User: A phenylalanine on one target helix sits among side chains from both antibody chains. The target is a DRBM domain-containing protein from Neoptera, possibly just one domain of it.

Target: MLQSAVLKVQTFNYVQFLQEIASEQQFEVTYVDIEEKTITGKCQCLVQLSTLPVAVCHGQGGTSKEAQTEAALHALEYLKIMTRK

Starting Fv: VH: QVQLVQSGGEVKKPGASVKVSCKASGYKFTYLSFSWVRQAPGQGLEWMGWIRAYDGTTKYAQKVQGRVSMTIDTHTSTANMELRSLRSDDTAVYYCAKLFGSSSDSSSYYEIDVWGQGTTVTVSS VL: DVVMTQSPLSLPVTLGQPASISCRSSQSLVDNPFISPVSWFQQRPGQSPRRLIYKDILDRSGVPDRFSGSGSGTDFTLKISRVEAEDVGVYYCMQGYQSPYTFGGGTKVEIK

Structure prediction before any mutation:
């Protein structure tokens, strides 16, 4: 029960959810992997949202997929701040 | 804006089948997921299942498992629900609704955000 | 299955006054900063249900600001800050956290 709940939060698909938001609000999501690693050796990714104004968010992680996921998370955090009432 | 337009009401005899269609517009159809929900007269809402248009993946409520089939027709942008072996307690308004959210094999965070107008199915002898 | 228990079943209200509807889940539902495990719907007489509350990230459908949702764990609340005549109808909660997705039994809101 508790372990299952923790796994649900950890497995939330931020990339899919960002795409759902983008489709609903009719903007484009574009991921760009950065070939250069961070100083600590992590993969990097940018995500661009074709919102008005355009938004760019950065992510990093041990794999390209993890970097992409973090970029998506940062984009969702950005969108939450921009829609906060 | 997503719009969901359902097929017309039907009267059926026990033992028959009914197919309810739900035509979607205003969105790229393959990005949509649909939930089917029914409401018996004077009763609350009962979830029947969902289907993902992208690949036709389904999940059915246990109560209707074995009697329900949900399908997708991408050519006509239509989600379909068929309920077989009808009984009088299947009399209800049947809704299609757009799901919004994210899921994996083991978890979900889903909301329903757009509902069709409903299709009345009456099962009587 | 997760059972959603709504209260009250019937809620007579006075125009201009606040109203509150409760929904309790049979097991804890884990919150998420972007999407709630619990949704609320309004069904006016003779109409399809409509979505009432989204988390901040989505602000769509023209839902009046007088509707707000709160809660975590097993206890969830829909509040109407000032009831209007158009708010008559049946209100349902739904959990979308664990399949099968389940609804509360409904709360009928009527003007006194």
């Amino acid at each position: 029960m508790l372990q299952s709940a923790v796994l649900k939060v950890q497995t939330f698909n931020y990339v899919q959810f960002l795409q759902e938001i983008a489709s609903e609000q009719q903007f484009e999501v574009t991921y760009v992997d950065i070939e250069e690693k961070t100083i600590t050796g992590k993969c990097q990714c940018l995500v661009q949202l074709s919102t008005l104004p355009v938004a760019v968010c950065h992510g990093q992680g041990g794999t390209s997929k993890e970097a992409q996921t973090e970029a998506a998370l940062h984009a969702l955090e950005y969108l939450k701040i921009m829609t906060r009432k | 804006q997503v719009q969901l337009v359902q097929s017309g009401g039907e009267v059926k005899k026990p033992g028959a089948s009914v197919k309810v269609s739900c035509k979607a517009s205003g969105y790229k159809f393959t990005y949509l997921s649909f939930s089917w929900v029914r409401q018996a007269p004077g009763q609350g809402l009962e979830w029947m299942g969902w289907i993902r248009a992208y690949d036709g993946t389904t999940k059915y409520a246990q109560k209707v498992q074995g009697r329900v089939s949900m399908t997708i027709d991408t050519h006509t942008s239509t989600a379909n629900m068929e309920l077989r072996s009808l009984r009088s307690d299947d009399t209800a308004v049947y809704y299609c609704a757009k799901l919004f959210g994210s899921s994996s094999d083991s978890s979900s965070y889903y909301e329903i955000d757009v509902w069709g107008q409903g299709t009345t199915v009456t099962v009587s002898s | 299955d997760v059972v959603m228990t709504q209260s009250p079943l019937s809620l007579p209200v006075t125009l201009g006054q606040p109203a509150s509807i409760s929904c309790r889940s049979s097991q804890s539902l884990v919150d998420n900063p972007f999407i709630s495990p619990v949704s609320w719907f309004q069904q006016r007489p003779g109409q399809s249900p409509r979505r009432l509350i989204y988390k901040d990230i989505l602000d769509r459908s023209g839902v009046p600001d007088r509707f707000s949702g709160s809660g975590s764990g097993t206890d969830f609340t829909l509040k109407i800050s000032r009831v209007e005549a158009e708010d008559v109808g049946v209100y349902y909660c739904m959990q979308g956290y664990q399949s099968p997705y389940t609804f509360g039994g409904g709360t009928k809101v009527e003007i006194k």

What surrounds that phenylalanine?

Expert: All structures and binding effects here are predictions, with no measurements behind them. Numbering runs sequentially along each chain, without an antibody scheme. The residue is target F17, met by heavy-chain F100 and S102 and light-chain F34 and I35. Nearby are target F12 and the acidic E20 and E24.

User: What does heavy-chain K98N do?

Expert: Predicted affinity decreases. K98, in CDR-H3, forms a salt bridge with target E20, which a shorter, neutral asparagine cannot reproduce. That probably explains the loss, though the candidate has no reliable pose.

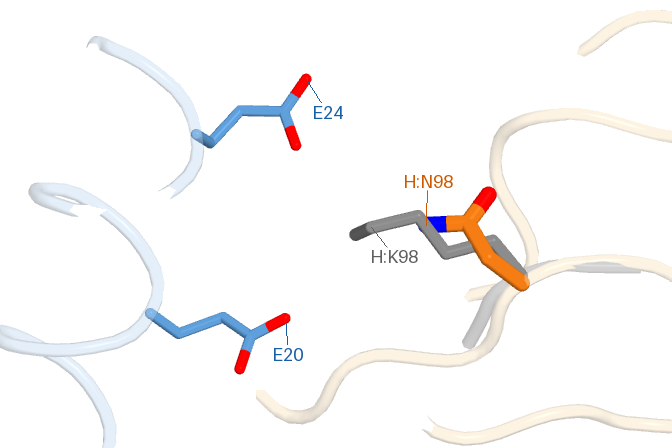
Heavy-chain K98N overlaid on the earlier pose, with the old side chain gray, the new orange, and target E20 and E24 blue. These views use one predicted model apiece and draw its polar contacts as dashes; the discussion ignores those that don't recur across predictions.

User: And light-chain N32F/R60L?

Expert: It comes out behind in the prediction. N32 in CDR-L1 only grazes target F12, as R60 in CDR-L2 does target E24. The candidate cannot be placed confidently, and those faint contacts do not explain why.

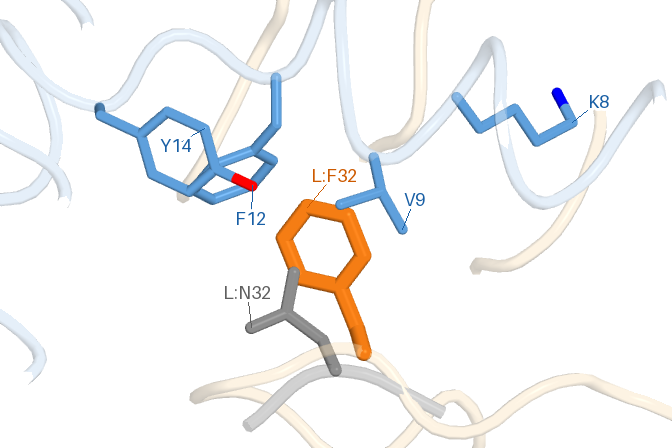
Light-chain N32F near target K8, V9, F12 and Y14.

User: What about heavy-chain S102A?

Expert: Predicted affinity increases greatly, making this the best design so far. The CDR-H3 serine rests against target F12 and F17 and hydrogen-bonds to the N13 backbone. Alanine gives up that bond, keeps both rings and adds target Q16. Meanwhile, heavy-chain S103 gains hydrogen bonds to target N13 and Q16. A small nonpolar side chain seems to seat the loop better against the aromatic patch.

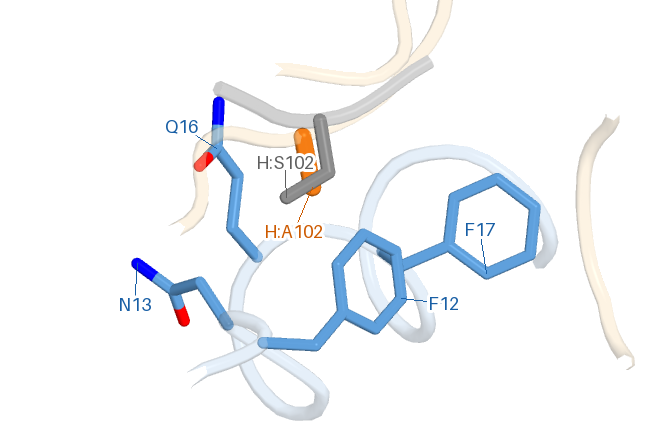
Heavy-chain S102A with target F12, N13, Q16 and F17.

User: Suppose heavy-chain D113N/light-chain L58A is added to that.

Expert: The pair comes out ahead in the prediction and is carried forward. D113 in CDR-H3 puts a negative charge near target E24, whereas asparagine hydrogen-bonds to it. In CDR-L2, L58 lies against target I21, E24 and Q25, while alanine merely brushes E24. Heavy-chain Y27 and light-chain I57 also gain contacts. Relief of charge repulsion is plausible, but neither substitution is tested alone.

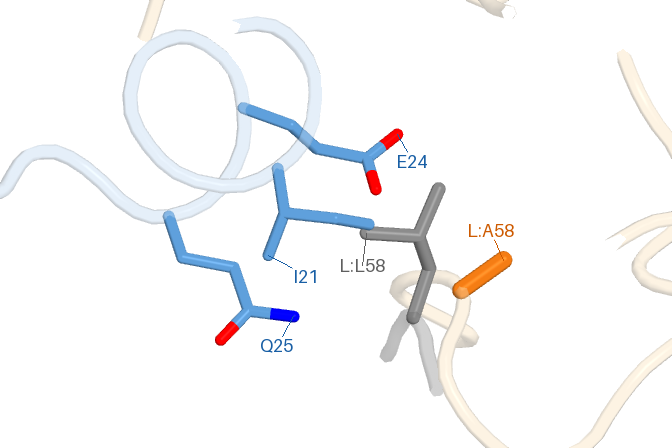
Light-chain L58A beside target I21, E24 and Q25.

User: How does heavy-chain Y31L fare?

Expert: It is predicted to be tolerated, with no clear gain, so Y31 stays. This CDR-H1 tyrosine leans on target Q19, which leucine hardly reaches. A backbone hydrogen bond from heavy-chain G101 to target E20 also disappears, apparently at little cost.

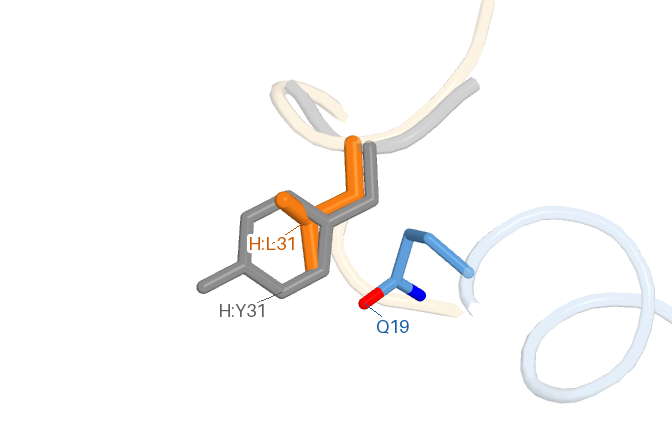
Heavy-chain Y31L beside target Q19.

User: And heavy-chain L32Y/light-chain I35L?

Expert: The predicted effect is strongly negative. L32 in CDR-H1 skims target S23, and I35 in CDR-L1 sits against target F12 and F17. Added bulk or altered branching might spoil the fit, but there is no dependable pose to show either.

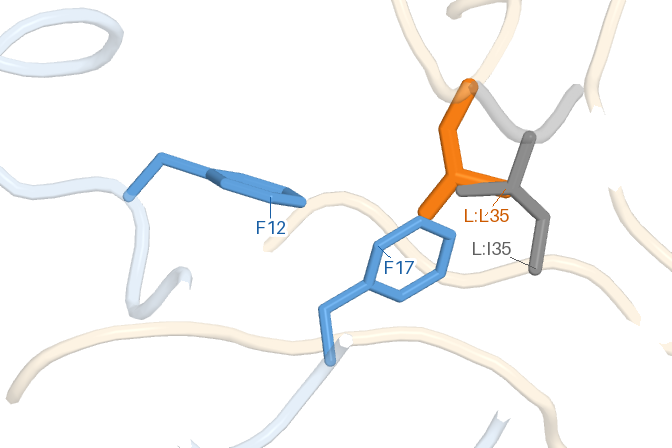
Light-chain I35L with target F12 and F17.

User: What happens with heavy-chain Y110S?

Expert: Predicted affinity decreases sharply. Y110 in CDR-H3 hydrogen-bonds to target Q16, while serine makes no lasting contact. Heavy-chain S103 also loses bonds to target N13 and Q16, and heavy-chain D105 leaves target T11, suggesting that tyrosine helps support the loop.

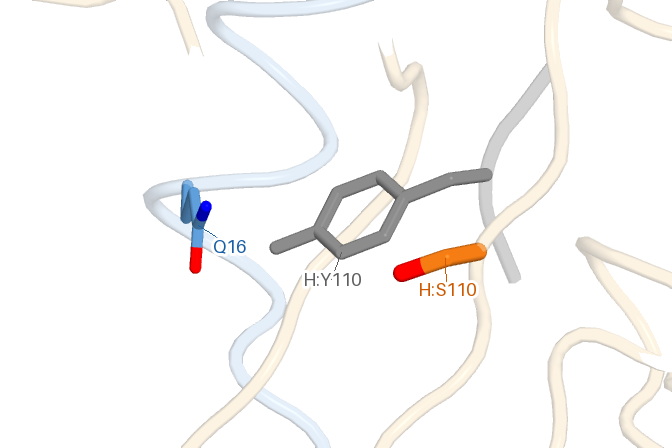
Heavy-chain Y110S near target Q16.

User: What of heavy-chain S104M?

Expert: It is predicted to be very damaging. The CDR-H3 serine scarcely meets target T11 and F12, whereas methionine presses against both and N13. However, heavy-chain D105 loses target T11, and light-chain R60 loses target K85. The bulk may shift the loop, though the contacts do not explain so large a drop.

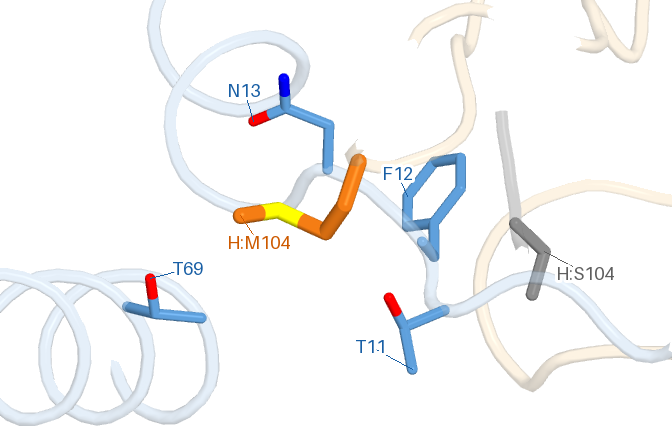
Heavy-chain S104M with target T11, F12, N13 and T69, the old binder overlaid on the new pose.

User: And light-chain R60Y?

Expert: Predicted affinity is essentially unchanged, and R60 is kept. Arginine touches target K85 despite their like charges; tyrosine has no stable partner. Light-chain D59 and D65 gain salt bridges to K85, but D59 loses target E24, and light-chain I57 trades a bond to target Q25 for one to T83. These changes may cancel.

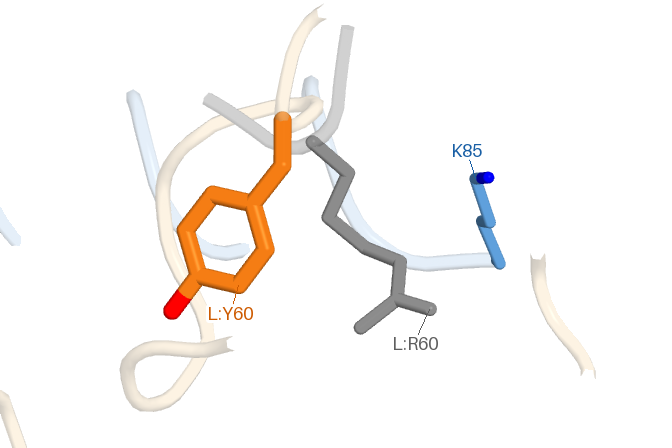
Light-chain R60Y near target K85.

User: How about heavy-chain Y110F/light-chain I35T?

Expert: This candidate falls far behind in the prediction, with no trustworthy pose. Phenylalanine lacks the hydroxyl for bonding to target Q16, and threonine puts a polar group where isoleucine meets target F12 and F17. Either could be responsible.

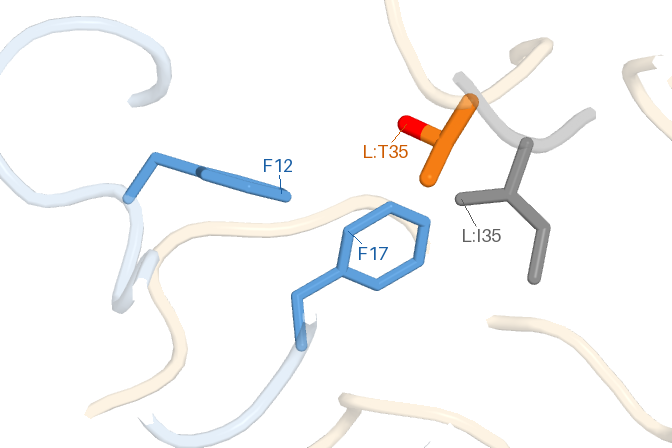
Light-chain I35T with target F12 and F17.

User: What does heavy-chain Y109Q/Y110L give?

Expert: A large decrease in predicted affinity. These CDR-H3 tyrosines supply packing against target F12 and the hydrogen bond to target Q16, respectively. Removing both rings may unsettle the loop, but where the replacements sit is uncertain.

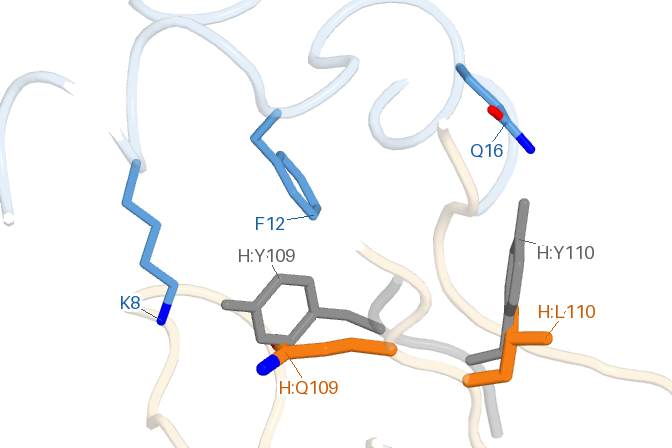
Heavy-chain Y109Q/Y110L with target K8, F12 and Q16.

User: And heavy-chain Y27F/Y109L?

Expert: The pair is predicted to be highly damaging. Y27 in CDR-H1 lies along target A22, S23 and Q26 and hydrogen-bonds to target Q19 and the F27 backbone. Phenylalanine removes its hydroxyl, while leucine removes the ring that Y109 offers target F12. No convincing pose emerges, and the two effects cannot be separated.

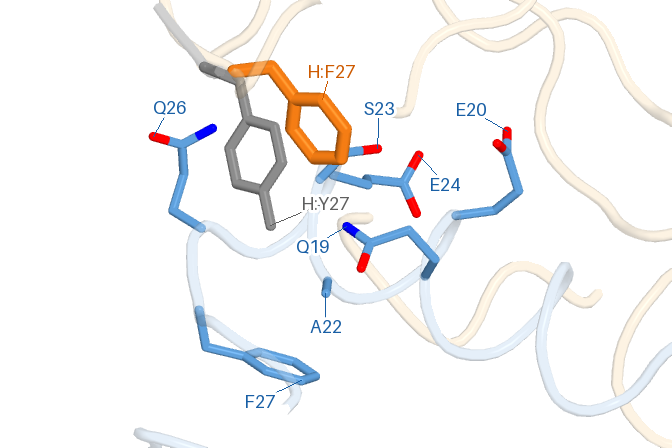
Heavy-chain Y27F overlaid on the earlier pose, near target Q19, A22, S23, Q26 and F27.

User: What about heavy-chain Y110T?

Expert: In the prediction it comes out behind the best design so far. Threonine loses the bond to target Q16 and finds no steady substitute. Contacts also shift elsewhere, with heavy-chain Y27 losing target A22 and F27 but bonding to S23. Like serine, threonine is probably too short to place its hydroxyl where tyrosine does.

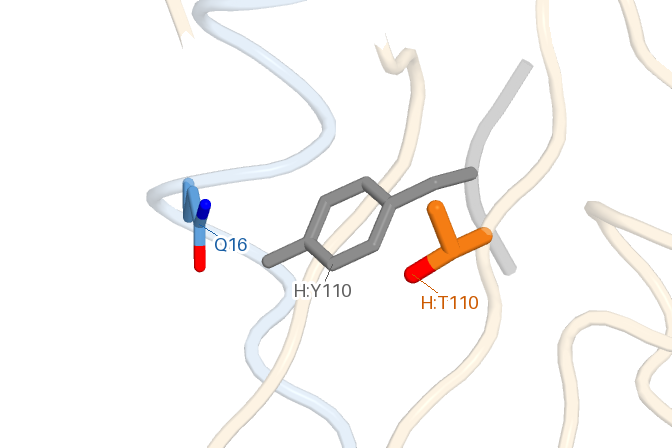
Heavy-chain Y110T near target Q16.

User: How does heavy-chain S104L/light-chain I35L do?

Expert: Predicted affinity decreases steeply. L104 meets target T11 and F12 more fully than serine, and L35 retains target F12 and F17. Yet heavy-chain G101 loses its bond to target E20, and light-chain F34 and R60 lose target E77 and K85, respectively. Bulk at 104 is suspect given S104M, but I35L may contribute.

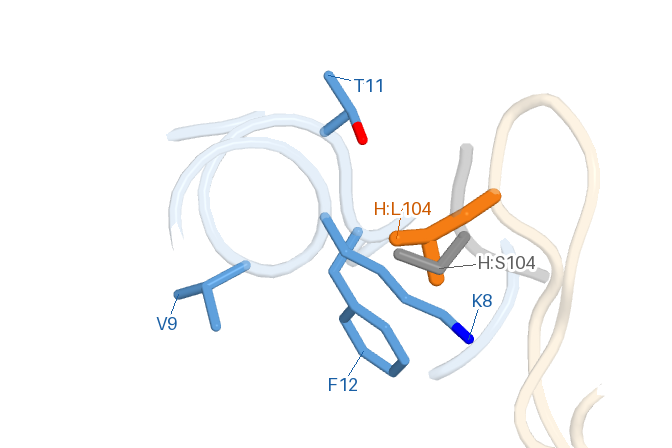
Heavy-chain S104L with target K8, V9, T11 and F12.

User: And heavy-chain F100L?

Expert: The predicted effect is negative and large. F100 in CDR-H3 spans target F17, E20, I21 and E24, while leucine reaches only E20 and I21. The broad ring seems necessary to cover this helix face and meet F17.

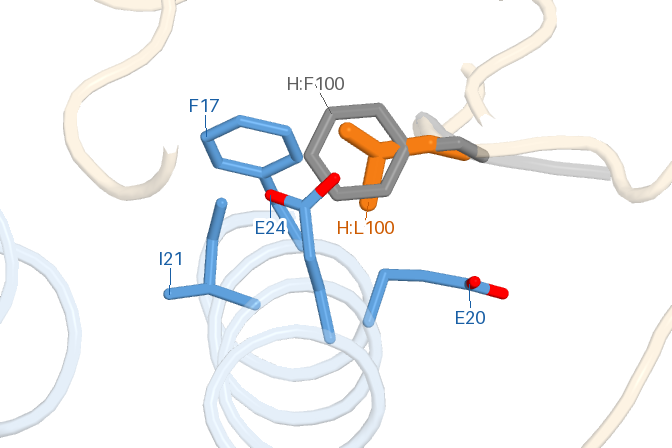
Heavy-chain F100L with target F17, E20, I21 and E24.

User: What follows from heavy-chain A102W/light-chain N32Y?

Expert: It ends up far behind in the prediction. A102 nestles among target F12, N13, Q16 and F17, whereas N32 only grazes F12. Tryptophan may overfill alanine's space, though the pose is unresolved and the tyrosine could also matter.

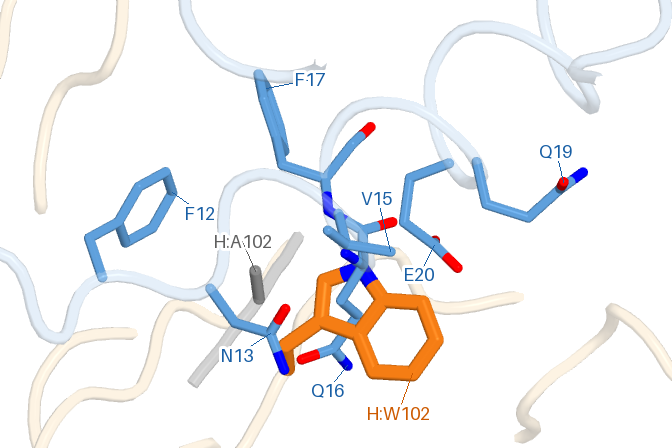
Heavy-chain A102W overlaid on the earlier pose, near target F12, N13, Q16 and F17.

User: And heavy-chain G101P/A102L?

Expert: It is predicted to be severely damaging, with no clear binding pose. The G101 backbone hydrogen-bonds to target E20. Proline has no amide hydrogen to donate and restricts the loop, while leucine may crowd alanine's niche. Either or both could account for the result.

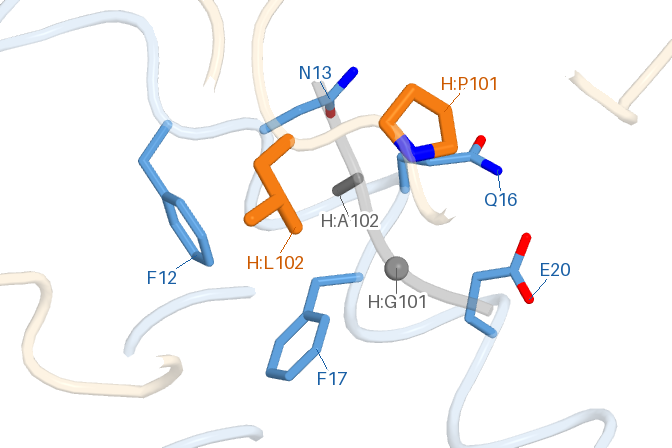
Heavy-chain G101P/A102L with target F12, N13, Q16, F17 and E20.

User: Which design is best overall?

Expert: The one carrying heavy-chain S102A/D113N and light-chain L58A. It comes out far ahead of the start in the prediction, with moderate confidence in its modelled interface.

Final Fv: VH: QVQLVQSGGEVKKPGASVKVSCKASGYKFTYLSFSWVRQAPGQGLEWMGWIRAYDGTTKYAQKVQGRVSMTIDTHTSTANMELRSLRSDDTAVYYCAKLFGASSDSSSYYEINVWGQGTTVTVSS VL: DVVMTQSPLSLPVTLGQPASISCRSSQSLVDNPFISPVSWFQQRPGQSPRRLIYKDIADRSGVPDRFSGSGSGTDFTLKISRVEAEDVGVYYCMQGYQSPYTFGGGTKVEIK

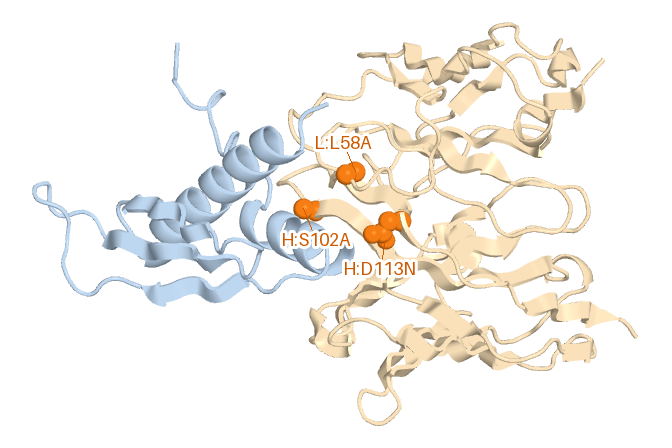
The final complex, with the target pale blue, the binder pale orange, and heavy-chain S102A/D113N and light-chain L58A as orange spheres.

User: What does this target want from a binder?

Expert: The predictions favor close nonpolar cover around target F12 and F17: rings at heavy-chain F100 and Y109, a small alanine at heavy-chain 102, and light-chain F34 and I35. F34 is never varied, and Y109 and I35 change only in pairs, so their requirements are less certain.

Around that patch, they favor matched polar partners. Heavy-chain K98 supplies a positive charge for target E20, and heavy-chain S103 and Y110 hydrogen-bond to target Q16. Neutral heavy-chain N113 and positive light-chain R51 meet target E24, while heavy-chain Y27 offers a ring and hydroxyl at the helix's end.

They argue against losing the charge at heavy-chain 98, shrinking heavy-chain F100 or Y110, and adding bulk at heavy-chain 104. Paired substitutions also caution against proline at heavy-chain 101 and large side chains at 102.